User: A tyrosine on one of the target's helices lies among the residues this minibinder covers. The target is a NusB/RsmB/TIM44 domain-containing protein from Gammaproteobacteria.

Target sequence: MSKNLSKHKIVVKTRECIVQAIYQIFMEDTIVSDLIDQFRAEVNEKKIDYQFMKKRLDNFEENKVDFTVLIENENSNEQLQVIDKSILAYALVEKNINEIPKEVVIDECIRLAKKFSNEKAYKYVNAKADILYDL

Starting binder: MDEEKIIKILLLFLRELELAEERNPRFLKLIYRAFRRLRRRIKRLSDKLGSPVIERLIKEVDEKFKKLAPPYLRDDDFDDDDDDDDRRRRRR

How do they meet?

Reply: The binder's first two helices flank that tyrosine, target Y23, and an acidic loop reaches target K13 and K47. The structures and binding effects are all predictions and may be mistaken. Each design makes replacements in the binder's parent sequence, the best one so far.

User: Binder L12 rests on target M27, and L30 on target Q20, Y23 and I83. What happens with L12W and L30H?

Reply: Predicted affinity falls sharply, and no reliable pose emerges. Bulky tryptophan or polar histidine may fit poorly where leucine sits, but either could be responsible.

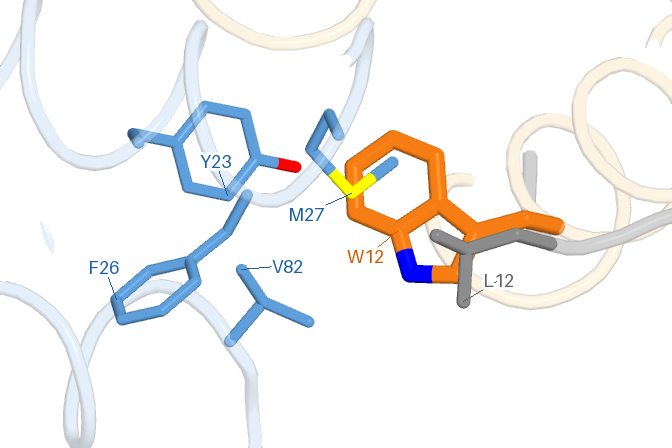
L12W overlaid on the parent pose near target Y23 and M27, with the old side chain gray, the new one orange and target residues blue. Only one of the repeated predictions is pictured each time, with dashes for its possible hydrogen bonds; some don't hold up in repeat predictions, and the text doesn't count them.

User: What about F13L, R26I and F78Y? F13 touches target M27, R26 target K115, and F78 target F39, E42 and V43.

Reply: The modelled interaction gets weaker, and the pose is uncertain. Removing a positive charge beside target K115 seems harmless, so altered aromatic packing is a plausible cause.

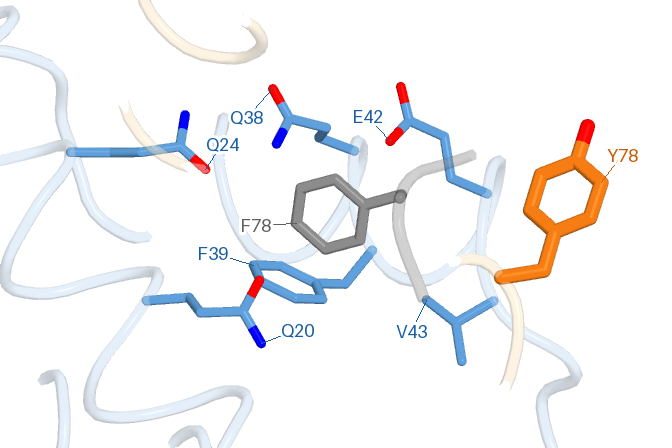
F78Y overlaid on the parent pose near target F39, E42 and V43.

User: I31 grazes target Y23, A34 sits against it, and D79 pairs with target K13 and touches V43. How do I31V, A34Y and D79Y fare?

Reply: Predicted affinity holds steady. Binder Y34 spreads over target Y23, Q24 and M27 and hydrogen-bonds to E28, while binder Y79 meets target E42 and V43. Losing the salt bridge and binder E16's contact with target M27 may offset those gains.

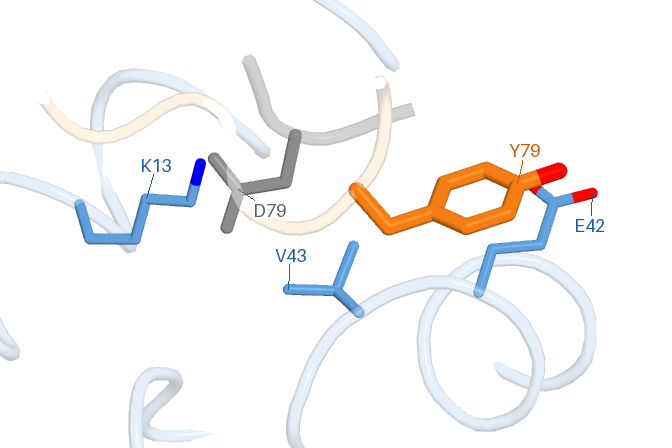
D79Y with target K13, E42 and V43.

User: And R33Q with L38T, where the old residues only brush target Q20 and E28, respectively?

Reply: The modelled interaction is about the same. Binder T38 hydrogen-bonds to target E28, but a bond that competes with water may add little.

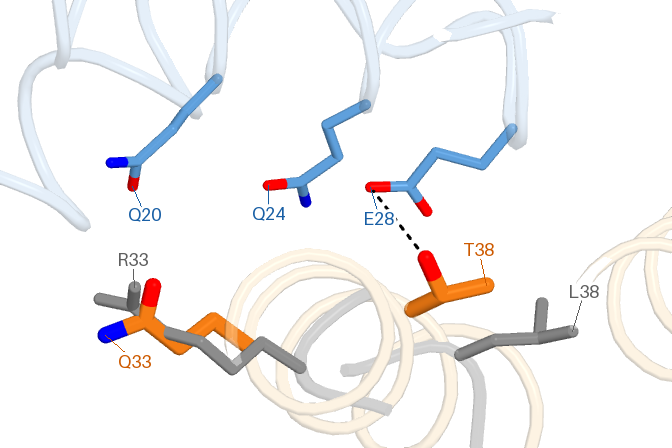
R33Q and L38T with target Q20, Q24 and E28.

User: Binder E16 hydrogen-bonds to target Y23 and touches M27 and V82. Suppose E16W joins L30F, also beside target Y23, and D85V, which has no lasting contact.

Reply: Predicted affinity falls steeply, with no dependable pose. Two larger rings may crowd the target tyrosine, and tryptophan cannot accept a hydrogen bond as glutamate does.

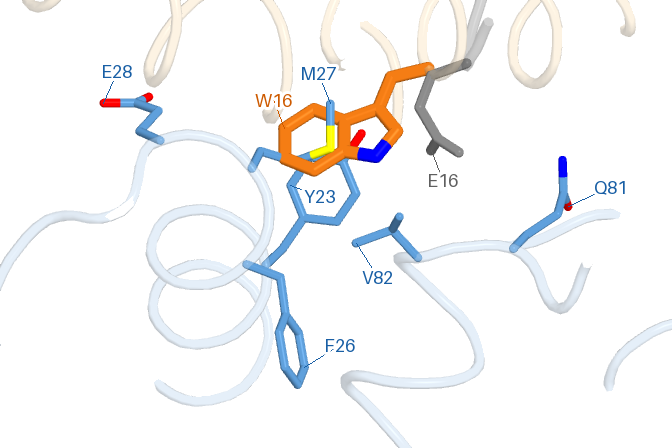
E16W overlaid on the parent pose near target Y23, M27 and V82.

User: N24 hydrogen-bonds to the target backbone at K115 and S117, while L38 skims target E28. What do N24P and L38S do?

Reply: Predicted affinity rises, and this becomes the parent sequence. Binder P24 lies against target K115, F116 and S117, binder S38 hydrogen-bonds to target E28, and binder L30's backbone bonds to target Q20. Proline may stiffen the turn between the helices, though its effect is not isolated.

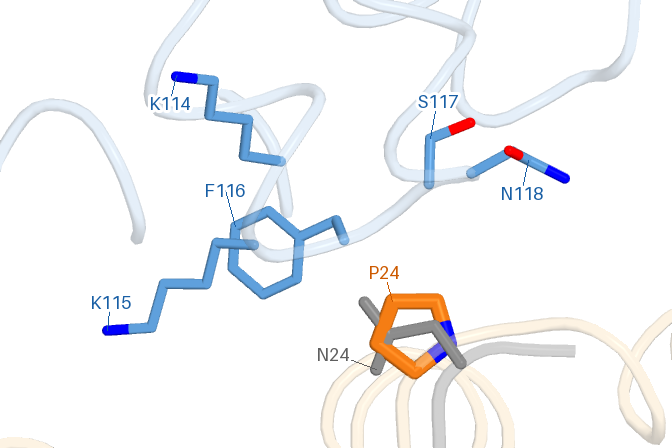
N24P with target K114 through N118.

User: What if E16L replaces the hydrogen-bond partner of target Y23, and D81Q the acid now paired with target K13?

Reply: The modelled interaction gets much weaker, and the binder has no clear placement. Leucine could pack here but cannot hydrogen-bond, which may matter, although the salt bridge goes too.

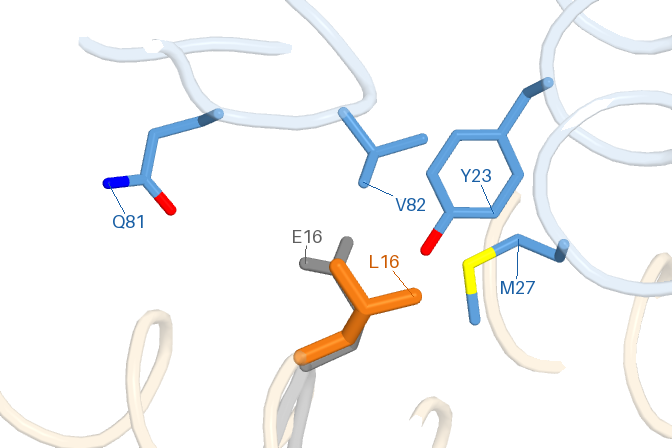
E16L overlaid on the parent pose near target Y23, M27 and V82.

User: E22 barely reaches target N118, and A34 now touches target Y23 and Q24. How about E22S and A34P?

Reply: There is no real change in predicted affinity. Binder P34 meets target Q20 and Q24, and binder L30 loses touch with target Y23. Proline usually strains a helix, so the tolerance is not easily explained.

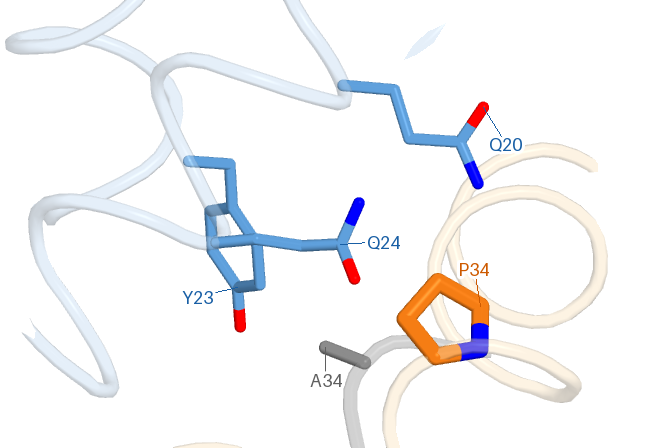
A34P with target Q20, Y23 and Q24.

User: R36 and R37 form salt bridges with target E42, R37 also bonds to target Q24 and Q38, and D81 pairs with target K13. What comes of R36H, R37I and D81W?

Reply: The modelled interaction stays level. Binder H36 scarcely reaches target E42, binder I37 rests on target Q38, and binder W81 finds target Q20. The salt bridges appear dispensable, or new packing compensates.

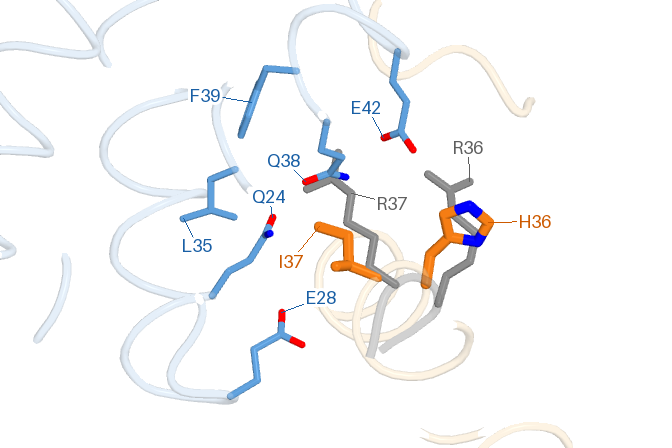
R37I and R36H with target Q24, Q38 and E42.

User: And E16K with R36K, changing the partners of target Y23 and E42?

Reply: A large fall in predicted affinity follows, with no trustworthy pose. R36K keeps its charge, so suspicion rests on binder K16, which reverses the charge and cannot accept the tyrosine's hydrogen bond.

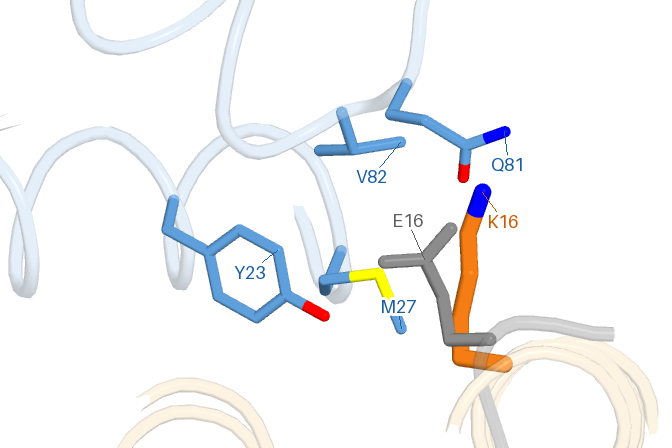
E16K with target Y23, M27, Q81 and V82.

User: Both E16 and A34 in the binder touch target Y23. What about E16F and A34H?

Reply: The modelled interaction gets far weaker, leaving the pose unresolved. An earlier design tolerates tyrosine at binder position 34, so the missing hydrogen bond at 16 is the likelier cause.

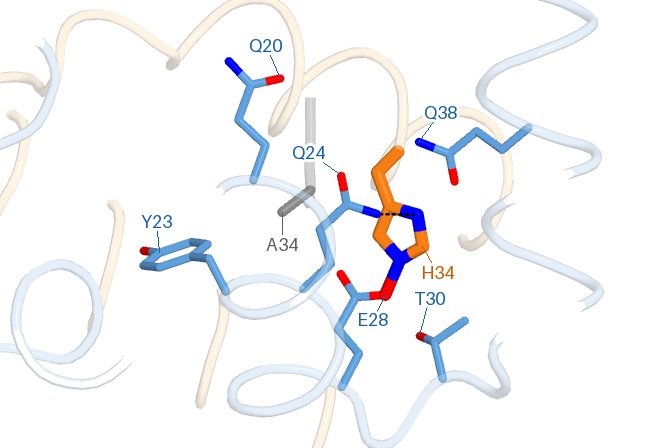
A34H with target Q20, Y23, Q24 and E28.

User: How do E22H and D81K fare, given E22's faint contact with target N118 and D81's salt bridge to target K13?

Reply: Predicted affinity is essentially unchanged. Binder H22 stays marginal, and binder K81 only brushes target K47. Tolerating a charge reversal suggests this loop contributes little.

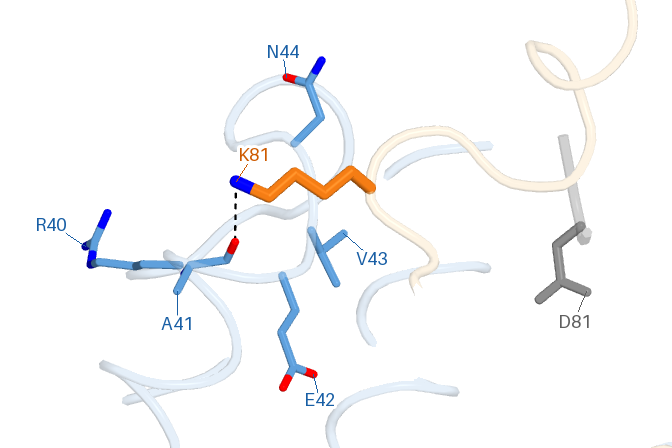
D81K near target E42, V43 and N44, with the old binder overlaid on the new pose.

User: I9 leans on target E28, and F78 no longer has a consistent contact. What happens with I9F and F78N?

Reply: Predicted affinity falls. Binder F9 covers target M27, E28 and D29, but binder F27 loses target Y23, and binder N78 holds nothing. The larger ring may shift the helices, though that is uncertain.

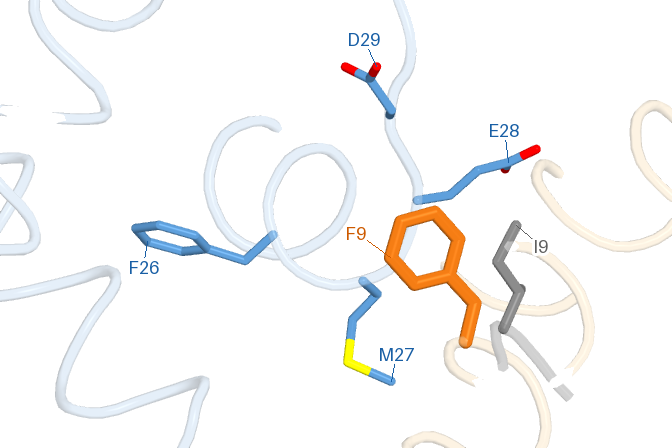
I9F with target M27, E28 and D29.

User: R23 lies against target S117, while K29 has no stable partner. What about R23M and K29Y?

Reply: The modelled interaction gets stronger, making this the parent sequence. Binder M23 touches target Q81, S117 and N118, while binder Y29 stays free and some packing on target Y23 and K115 is lost. Uncharged methionine may suit this lysine-flanked patch, but the tyrosine could help indirectly.

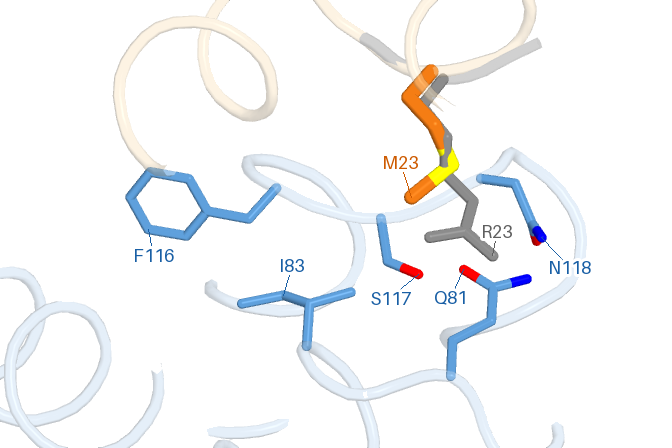
R23M with target Q81, S117 and N118.

User: S38 now only grazes target E28, and F78 remains unengaged. How do S38H and F78L turn out?

Reply: The modelled interaction gets weaker. Binder H38 hydrogen-bonds to target E28, but binder R41 loses its salt bridge there, so histidine may displace it. Binder L78 hardly reaches target K13.

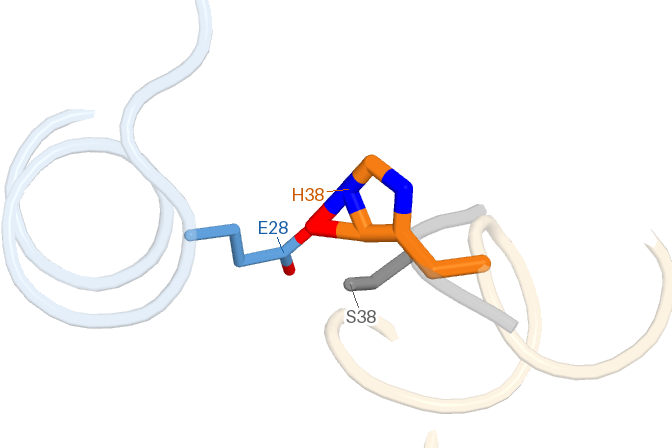
S38H with target E28.

User: What about F13N and D83A? F13 covers target M27, and D83 skims target K9.

Reply: Predicted affinity falls a long way. Binder N13 still touches target M27 and bonds to its backbone, binder A83 has no steady contact, and binder R41's salt bridge disappears. A small amide probably cannot replace a broad nonpolar ring against methionine.

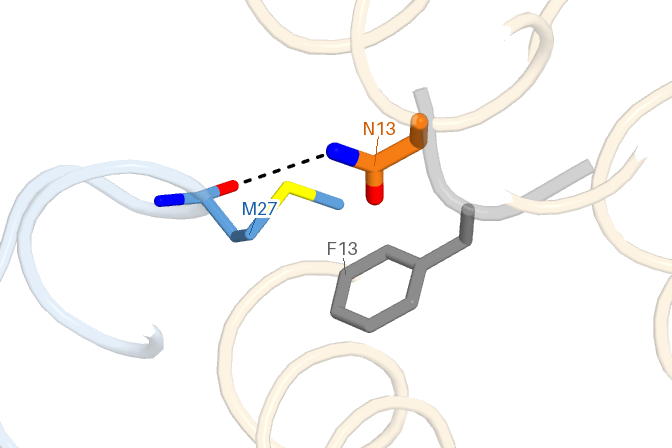
F13N with target M27.

User: L19 has no lasting contact, R26 touches target K115 and F116, and R37 rests on target Q38. What do L19I, R26N and R37F bring?

Reply: Predicted affinity rises, and all three enter the parent sequence. Binder I19 meets target Q81, and binder F37 lies on target D34 and Q38. Binder N26 keeps its contacts without a like charge beside target K115. Added packing and reduced repulsion could both contribute.

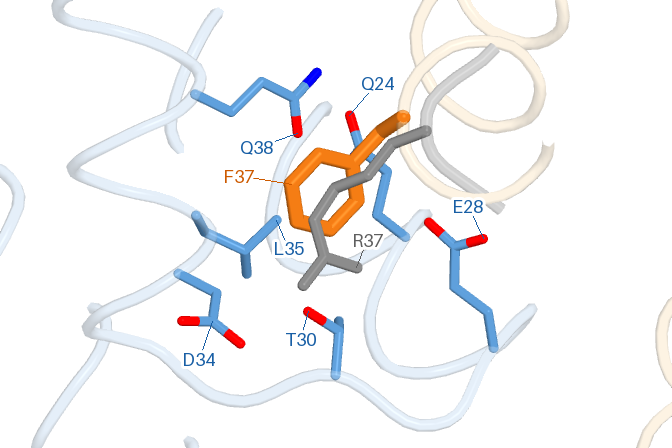
R37F with target Q24, D34 and Q38.

User: And E16Q with R88K? Binder E16 still bonds to target Y23, while R88 has no regular partner.

Reply: The modelled interaction is about as strong as before. Binder Q16 keeps the hydrogen bond and the packing on target Y23, M27 and V82, and binder K88 stays free. Shape and hydrogen bonding seem to matter more than negative charge.

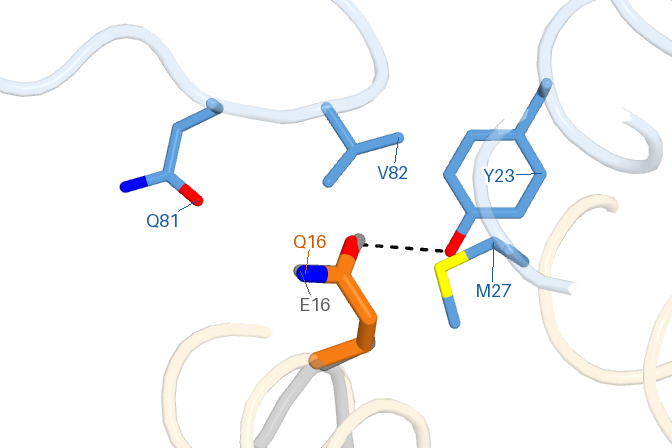
E16Q with target Y23, M27, Q81 and V82.

User: I9 touches target E28, and A34 target Y23 and Q24. What follows from I9K and A34K?

Reply: Predicted affinity falls markedly, and no convincing pose forms. Despite the target acids nearby, putting charge into either packed position may be costly.

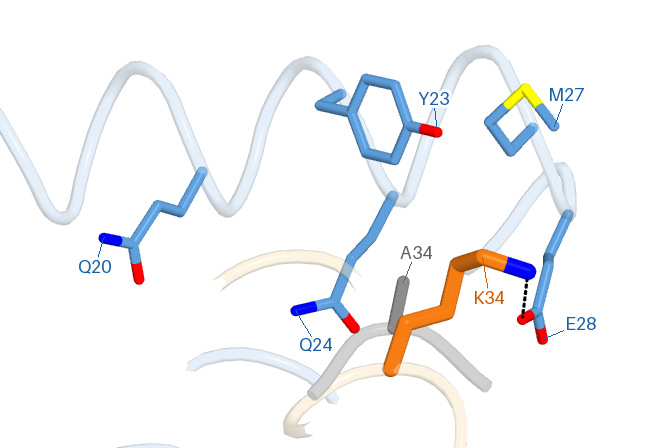
A34K with target Y23, Q24, M27 and E28.

User: Which design is best overall, and what does this target want?

Reply: The best carries L19I, R23M, N24P, R26N, K29Y, R37F and L38S. Its predicted affinity is far above the start's, and its modelled interface is confident.

Final binder: MDEEKIIKILLLFLRELEIAEEMPPNFLYLIYRAFRFSRRRIKRLSDKLGSPVIERLIKEVDEKFKKLAPPYLRDDDFDDDDDDDDRRRRRR

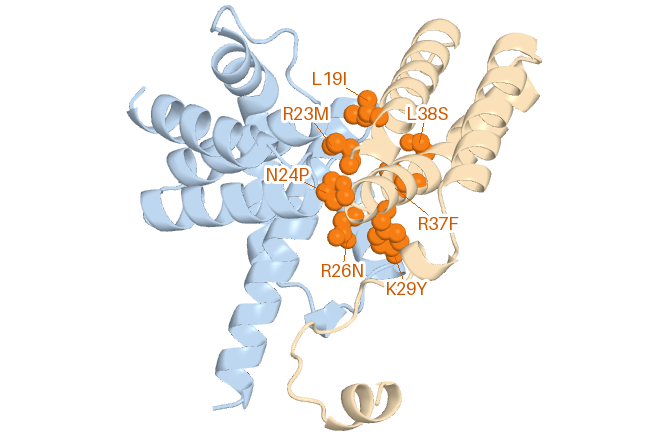
The whole final complex, with the target pale blue, the binder pale orange and side chains changed from the start as orange spheres.

The predictions favor glutamate or glutamine at binder position 16, hydrogen-bonded to target Y23. Around it they favor nonpolar packing: binder L12 and F13 on target M27, binder I9 on target E28, binder F27 on target I83, and binder L30 on target Q20, Y23 and F116.

Against target K115 through N118, they favor an uncharged turn with binder M23, P24 and N26. The best design also places binder I19 on target Q81, binder F37 on target Q38 and a small serine at binder position 38 beside target E28. These arrive in groups, so individual credit is uncertain.

Designs fare poorly with nonpolar residues or lysine at binder position 16, a smaller residue at 13, rings at 12 and 30, or lysines at 9 and 34. The acidic loop's salt bridges appear optional, and extra contacts alone do not ensure higher predicted affinity.